User: The target is a MoaF-related domain-containing protein: MTANNVQAIREGSILSYEWTEGGFTGNVYEVTLLPKGKLTWRGLEGSESGQSAIEDQVTVREVAPGVTQVAWLESVGYTVNLIIVPGEGRVFGLVTNGTEFYPHAGKLREVR
The starting nanobody, numbered sequentially, is: EVQLVESGGGLVQAGGSLRLSCVASGIDISNDILAWYRQPPGNERDWVATIAEEELFYADSVKGRFTVSRDNAKNTLYLQMNSLEPEDTATYYCWDQDNGIWGQGTLVTVSS

Predicted complex (target, then binder):
Amino acid sequence: MTANNVQAIREGSILSYEWTEGGFTGNVYEVTLLPKGKLTWRGLEGSESGQSAIEDQVTVREVAPGVTQVAWLESVGYTVNLIIVPGEGRVFGLVTNGTEFYPHAGKLREVR
Amino acid sequence: EVQLVESGGGLVQAGGSLRLSCVASGIDISNDILAWYRQPPGNERDWVATIAEEELFYADSVKGRFTVSRDNAKNTLYLQMNSLEPEDTATYYCWDQDNGIWGQGTLVTVSS
Repeated sequence: MTANNVQAIREGSILSYEWTEGGFTGNVYEVTLLPKGKLTWRGLEGSESGQSAIEDQVTVREVAPGVTQVAWLESVGYTVNLIIVPGEGRVFGLVTNGTEFYPHAGKLREVR
Repeated sequence: EVQLVESGGGLVQAGGSLRLSCVASGIDISNDILAWYRQPPGNERDWVATIAEEELFYADSVKGRFTVSRDNAKNTLYLQMNSLEPEDTATYYCWDQDNGIWGQGTLVTVSS
């Protein structure tokens, strides 16, 4: 019998996270997962505050128990790859576009 | 002064229909990403439906029975609920992602 150790990240989940390491330290985002390989996001704080978009080509995959990859390609050419670890309250990210390379680490604020 | 107000909830027998409304004041929701979530008694909030631009997304549990729509002239989000089942019993909340605002909720009780 497994204890209550899984907080599923699924369609409709709303994730908020803050970068605490990397070039965008202080930026806070909210991501909502949707069916059909889509998600929406919104900047809550920092340099992208108030910006939002719907994104395609989204992959959501539980890569290990309690560890979820969420990755997508933005229309402006950035690839975003998040590793979300709710049990540790952590999120890790890589944002890249061929010439730019932005590794990040941060705090997972909420999963709902 | 900025708020979302849900209405249209109530007691209905299984197989019945209800239409929920979410009226916005103090903000214009016509271009926002909007959603319905619900919280069954004693349970966590579940995603129901999202409207983003012109795309509509539904949780599997409501697909084919519920329809989300928006009337921009009335600054109102709707949820048409048909073929209601007892497991649809919940408080229904509307959410404006762009402004980060939730409504106060409207209770739907589906009796068998």

Model: Every binding effect described here comes from predicted structures, not from experiments.

User: Binder I33 in CDR1 rests on target T40, and N99 in CDR3 grazes target R42. Does I33V with N99G improve binding?

Model: Yes, predicted binding goes up, and this mutant becomes the reference for further mutations. V33 still meets T40, while G99 has no steady contact. The contacts don't explain the gain.

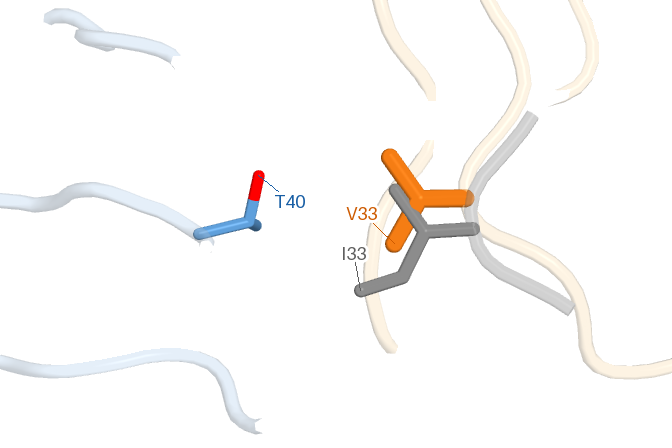
I33V beside target T40, with the old side chain gray, the new one orange and the target blue. Throughout, dashed lines are the polar contacts of just the one model drawn; the description keeps to bonds found in a majority of the models.

User: In CDR2, T50 touches target L34, and F57 covers target L34, P35, K36 and K38. Does the T50W, F57L mutant hold on as well?

Model: No, it is predicted to hold on far less well, with no reliable pose. Tryptophan may crowd L34, or leucine may cover the patch poorly.

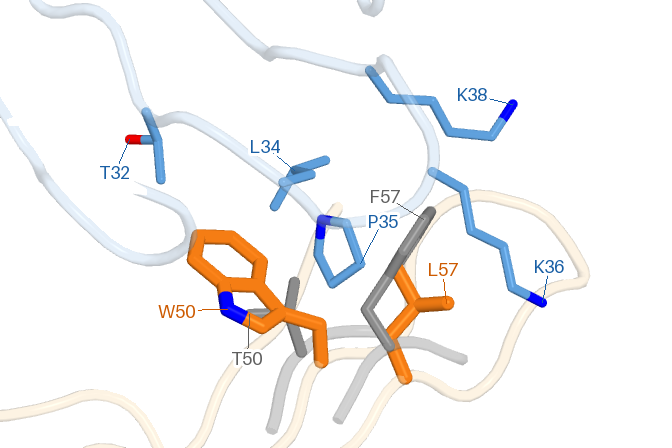
T50W and F57L near target L34, P35 and K38.

User: D98 in CDR3 only brushes target R42 and S52. Is D98R a poorer binder than the reference?

Model: Yes, far poorer in the prediction. R98 hardly contacts R42, and placing a positive charge near that arginine probably causes repulsion.

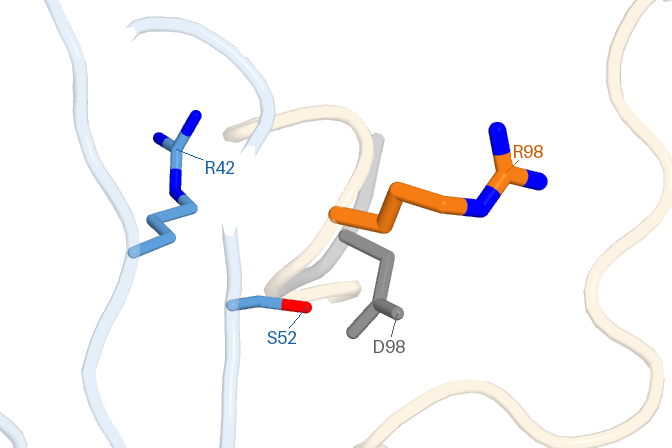
D98R with target R42 and S52.

User: Binder V33 lies against target T40, while Q97 in CDR3 hydrogen-bonds to target T40 and, through backbone, R42. Is binding preserved with V33Q and Q97D?

Model: Preserved and improved, as modelled, so this is the new reference. Q33 packs against T40 and hydrogen-bonds to it. Binder D97 and D98 both form salt bridges with R42. These bonds plausibly outweigh D97's closeness to the acidic target E30 and the loss of binder F57 and W95 contacts with target K36 and T32, respectively. Neither mutation can be credited alone.

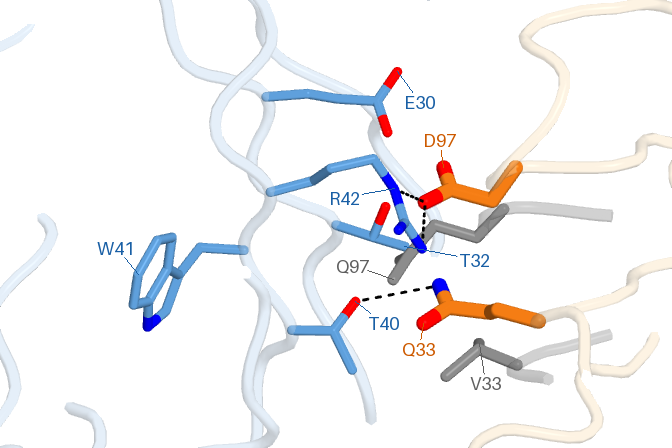
V33Q and Q97D among target E30, T40 and R42.

User: Binder Q33 now hydrogen-bonds to target T40. Does Q33Y make the association less stable?

Model: Yes, the computed association is much less stable. No dependable pose emerges, perhaps because the ring is too bulky for this site.

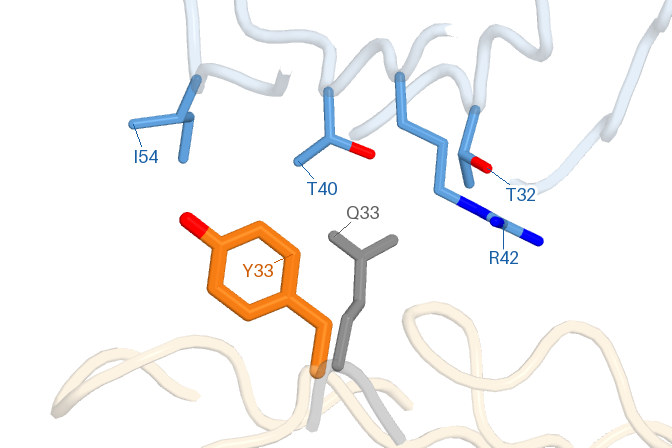
Q33Y near target T32, T40 and R42.

User: Binder Q33 bonds to target T40, and D98 pairs with target R42. Does Q33T with D98M bind better?

Model: No, it is predicted to bind much worse. T33 only skims T40 and R42, while M98 lies against target R42 and G50. That packing probably cannot replace the hydrogen bond and negative charge.

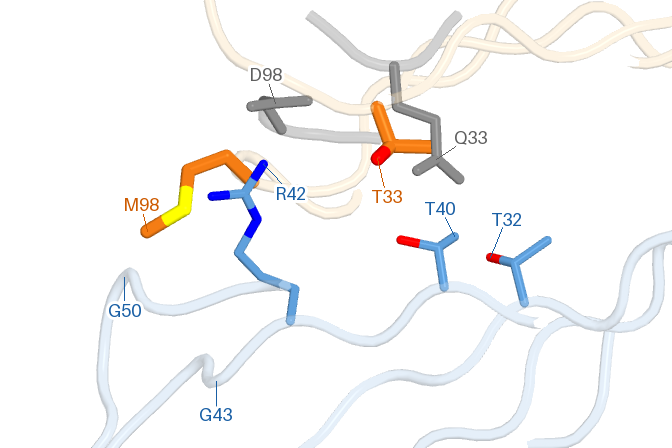
Q33T and D98M with target T40, R42 and G50.

User: Binder F57 covers target L34, P35, K38 and I54, and D98 bridges to target R42. Does the F57V, D98Y mutant hold on as well?

Model: No, its expected hold is far weaker, and its placement is uncertain. Losing the broad ring at 57, the acid at 98, or both could be responsible.

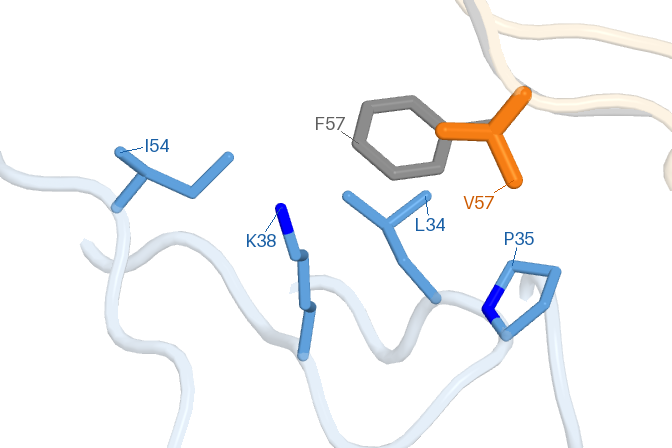
F57V laid onto the reference pose, beside target L34, P35, K38 and I54.

User: Binder D97 forms a salt bridge with target R42, close to target E30. Is D97R a poorer binder?

Model: No, it is predicted to be about equivalent, and the reference stays. R97 packs against R42 despite their like charges and makes a backbone hydrogen bond to it. Binder D98 loses its bridge, while binder W95 gains contact with E30. The new contacts and relief of repulsion from E30 may offset the lost bridges.

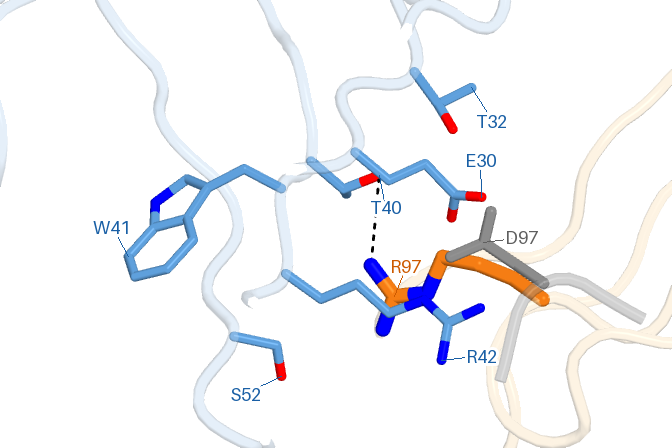
D97R among target E30, T40 and R42.

User: In CDR3, W95 rests on target I14 and R112, and D97 pairs with target R42. Is binding preserved with W95A and D97E?

Model: No, predicted binding is greatly reduced, with no trustworthy pose. Alanine may leave a gap over I14, and the longer acid may sit badly near target E30.

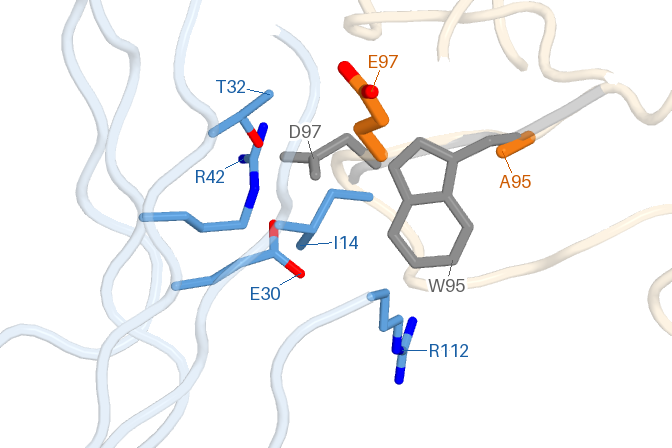
W95A and D97E laid onto the reference pose, near target I14, E30, R42 and R112.

User: Binder D97 and D98 both bridge to target R42. Do D97S and D98N destabilize the association?

Model: Yes, the modelled association becomes far less stable, and no clear pose forms. Removing both acids probably leaves the loop little attraction to R42.

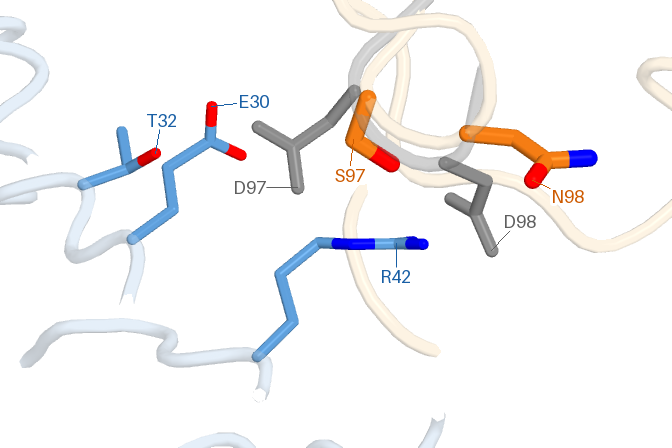
D97S and D98N with target E30, T32 and R42.

User: Binder W95 contacts target I14 and R112, and D97 lies by target R42 and E30. Does W95I with D97Q improve binding?

Model: No, predicted binding stays about the same, so neither mutation is kept. I95 just grazes I14, and binder W102 loses contact with it. Q97 hydrogen-bonds to target E30 and T32, which may compensate for the thinner packing.

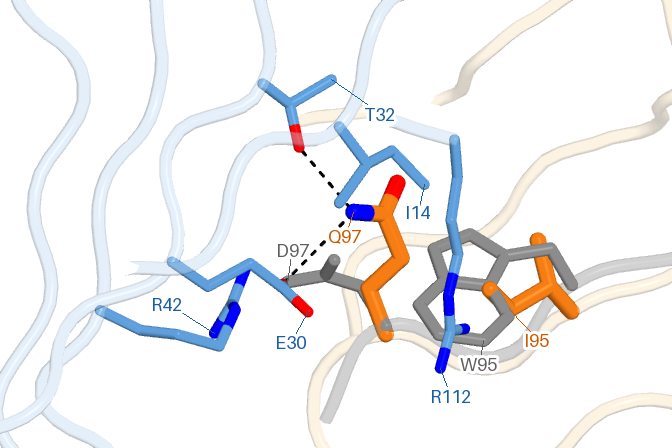
W95I and D97Q near target I14, E30 and T32.

User: Binder Q33 and D98 engage target T40 and R42, respectively. Does the Q33Y, D98S mutant hold on as well?

Model: No, the predicted hold is much weaker, with no settled pose. Q33Y alone already does this, so the serine's share is unclear.

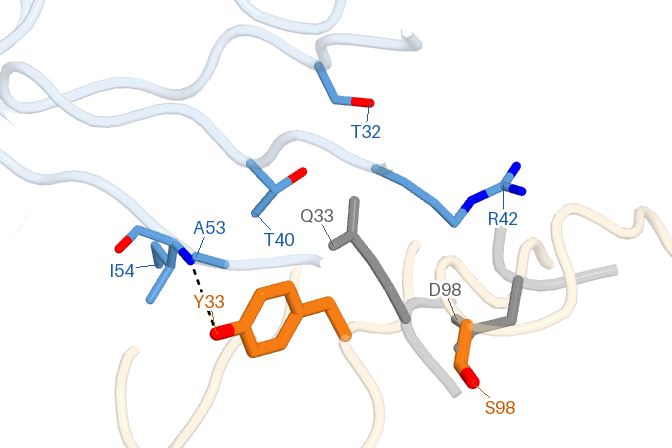
Q33Y and D98S near target T40, R42 and I54.

User: E53 in CDR2 leans on target I54. Is E53Y a poorer binder?

Model: No, it is predicted to be a better binder, and it becomes the reference. Y53 packs against target T40, A53 and I54, and hydrogen-bonds to target S52 and the A53 backbone. Tyrosine likely suits these strands because its ring covers nonpolar surface while its hydroxyl can reach polar groups.

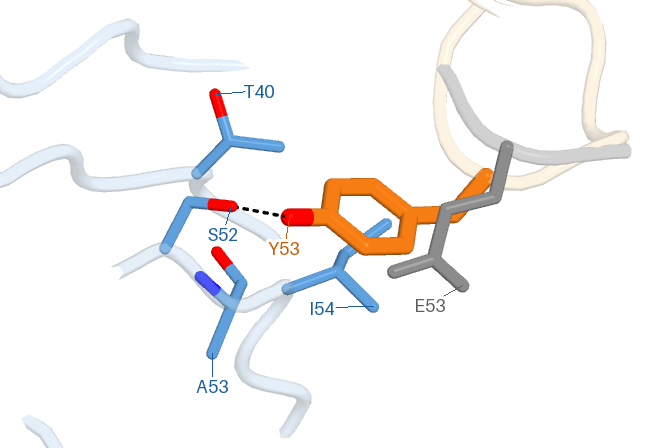
E53Y with target T40, S52, A53 and I54.

User: Binder Q33 still bonds to target T40, and D98 to target R42. Is binding preserved with Q33M and D98K?

Model: No, computed binding falls sharply, and the pose is unresolved. Methionine lacks glutamine's hydrogen-bonding amide, and lysine probably repels R42.

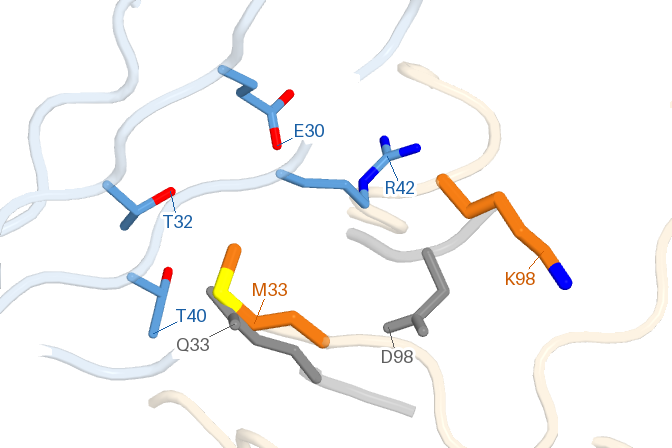
Q33M and D98K near target T40 and R42.

User: Binder D98 both packs against target R42 and pairs with its charge. Does D98E make the association less stable?

Model: No, predicted stability is about the same, and the reference keeps D98. E98 touches R42 without the salt bridge, suggesting that nearby negative charge matters more than exact pairing.

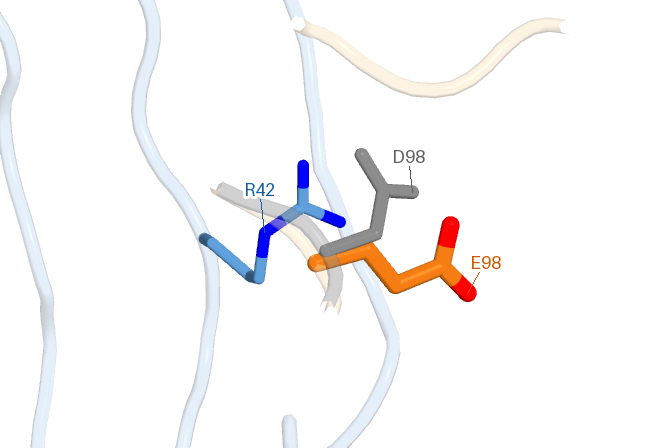
D98E beside target R42.

User: E55 in CDR2 forms a salt bridge with target K38. Does E55D improve binding?

Model: No, it is expected to bind far worse. D55 only brushes target K38 and I54. One carbon shorter, aspartate apparently cannot reach far enough to keep the bridge.

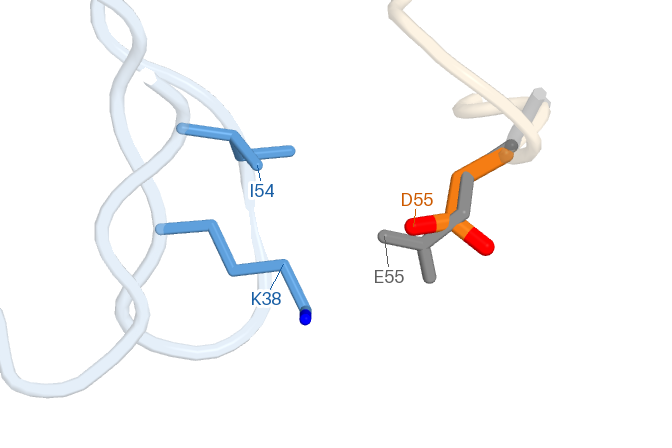
E55D with target K38 and I54.

User: Binder Y53 contacts target T40, S52, A53 and I54, and W95 rests on target I14. Does the Y53F, W95N mutant hold on as well?

Model: No, it is modelled as holding on far less well, with no convincing pose. Phenylalanine lacks the hydroxyl, and asparagine is a small, polar partner for I14. Either could account for the drop.

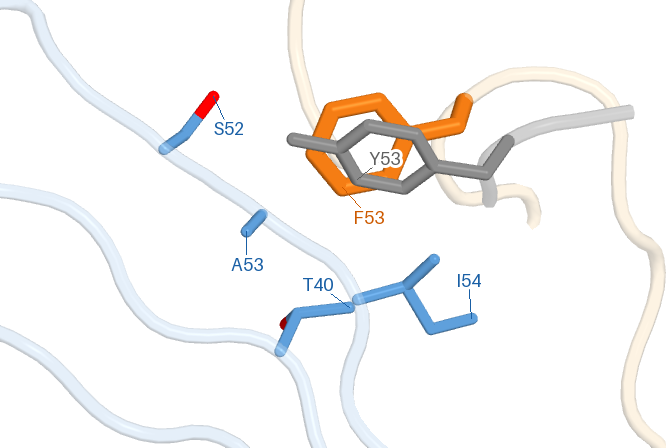
Y53F near target T40, S52, A53 and I54.

User: Binder Q33 and Y53 both touch target T40, and Y53 also spans target S52 to I54. Is the Q33V, Y53R mutant a poorer binder?

Model: Yes, much poorer by prediction, and it cannot be placed reliably. Valine is tolerated in an earlier reference, which casts suspicion on arginine, but losing Q33's hydrogen bond may also matter.

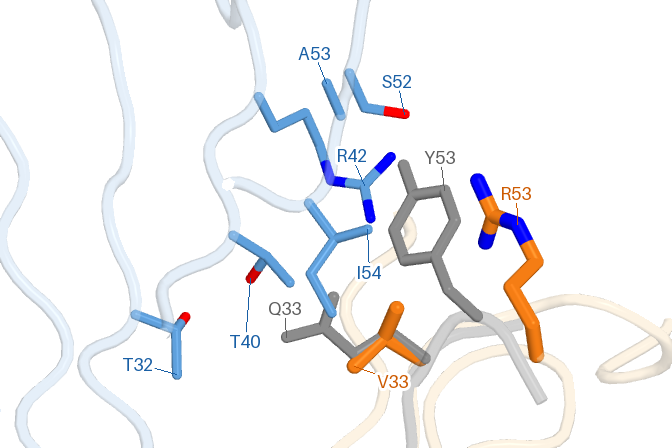
Q33V and Y53R laid onto the reference pose, near target T40, R42, S52 and I54.

User: Which design is best overall?

Model: The reference carrying I33Q, E53Y, Q97D and N99G relative to the start. It has a confidently modelled interface and is predicted to bind far better than the starting nanobody.

Its sequence is: EVQLVESGGGLVQAGGSLRLSCVASGIDISNDQLAWYRQPPGNERDWVATIAYEELFYADSVKGRFTVSRDNAKNTLYLQMNSLEPEDTATYYCWDDDGGIWGQGTLVTVSS

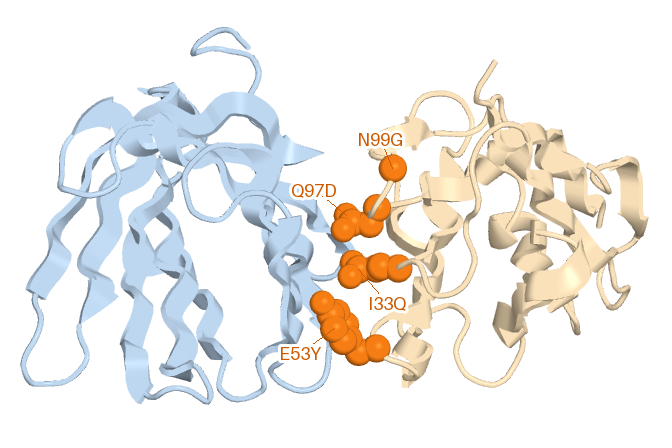
The final complex, with the target pale blue, the binder pale orange and the changed side chains as orange spheres.

User: What does this target want from a binder?

Model: The predictions favor side chains that both pack and hydrogen-bond along the target's strands: glutamine at binder 33 against target T40, and tyrosine at binder 53 over target S52 to I54, the only gain traced to a single mutation.

They also favor acids facing the target's positive residues. Binder 55 seems to need glutamate's reach to target K38, whereas 98 accepts either acid near target R42. Binder 97 is more permissive, with arginine about matching aspartate.

Nonpolar contacts complete the modelled interface. Binder T50 and F57 cover target L34, and binder W95 and W102 cover target I14, although isoleucine serves at 95 alongside Q97. In the framework, Y37 and W47 meet target G12, and R45 and D46 engage target R10, but no mutant tests these four.

The predictions argue against tyrosine at binder 33, a shorter acid at 55 and a positive charge at 98. Bulk at 50, smaller residues at 57, and alanine or asparagine at 95 also look risky, though that evidence comes only from paired mutations.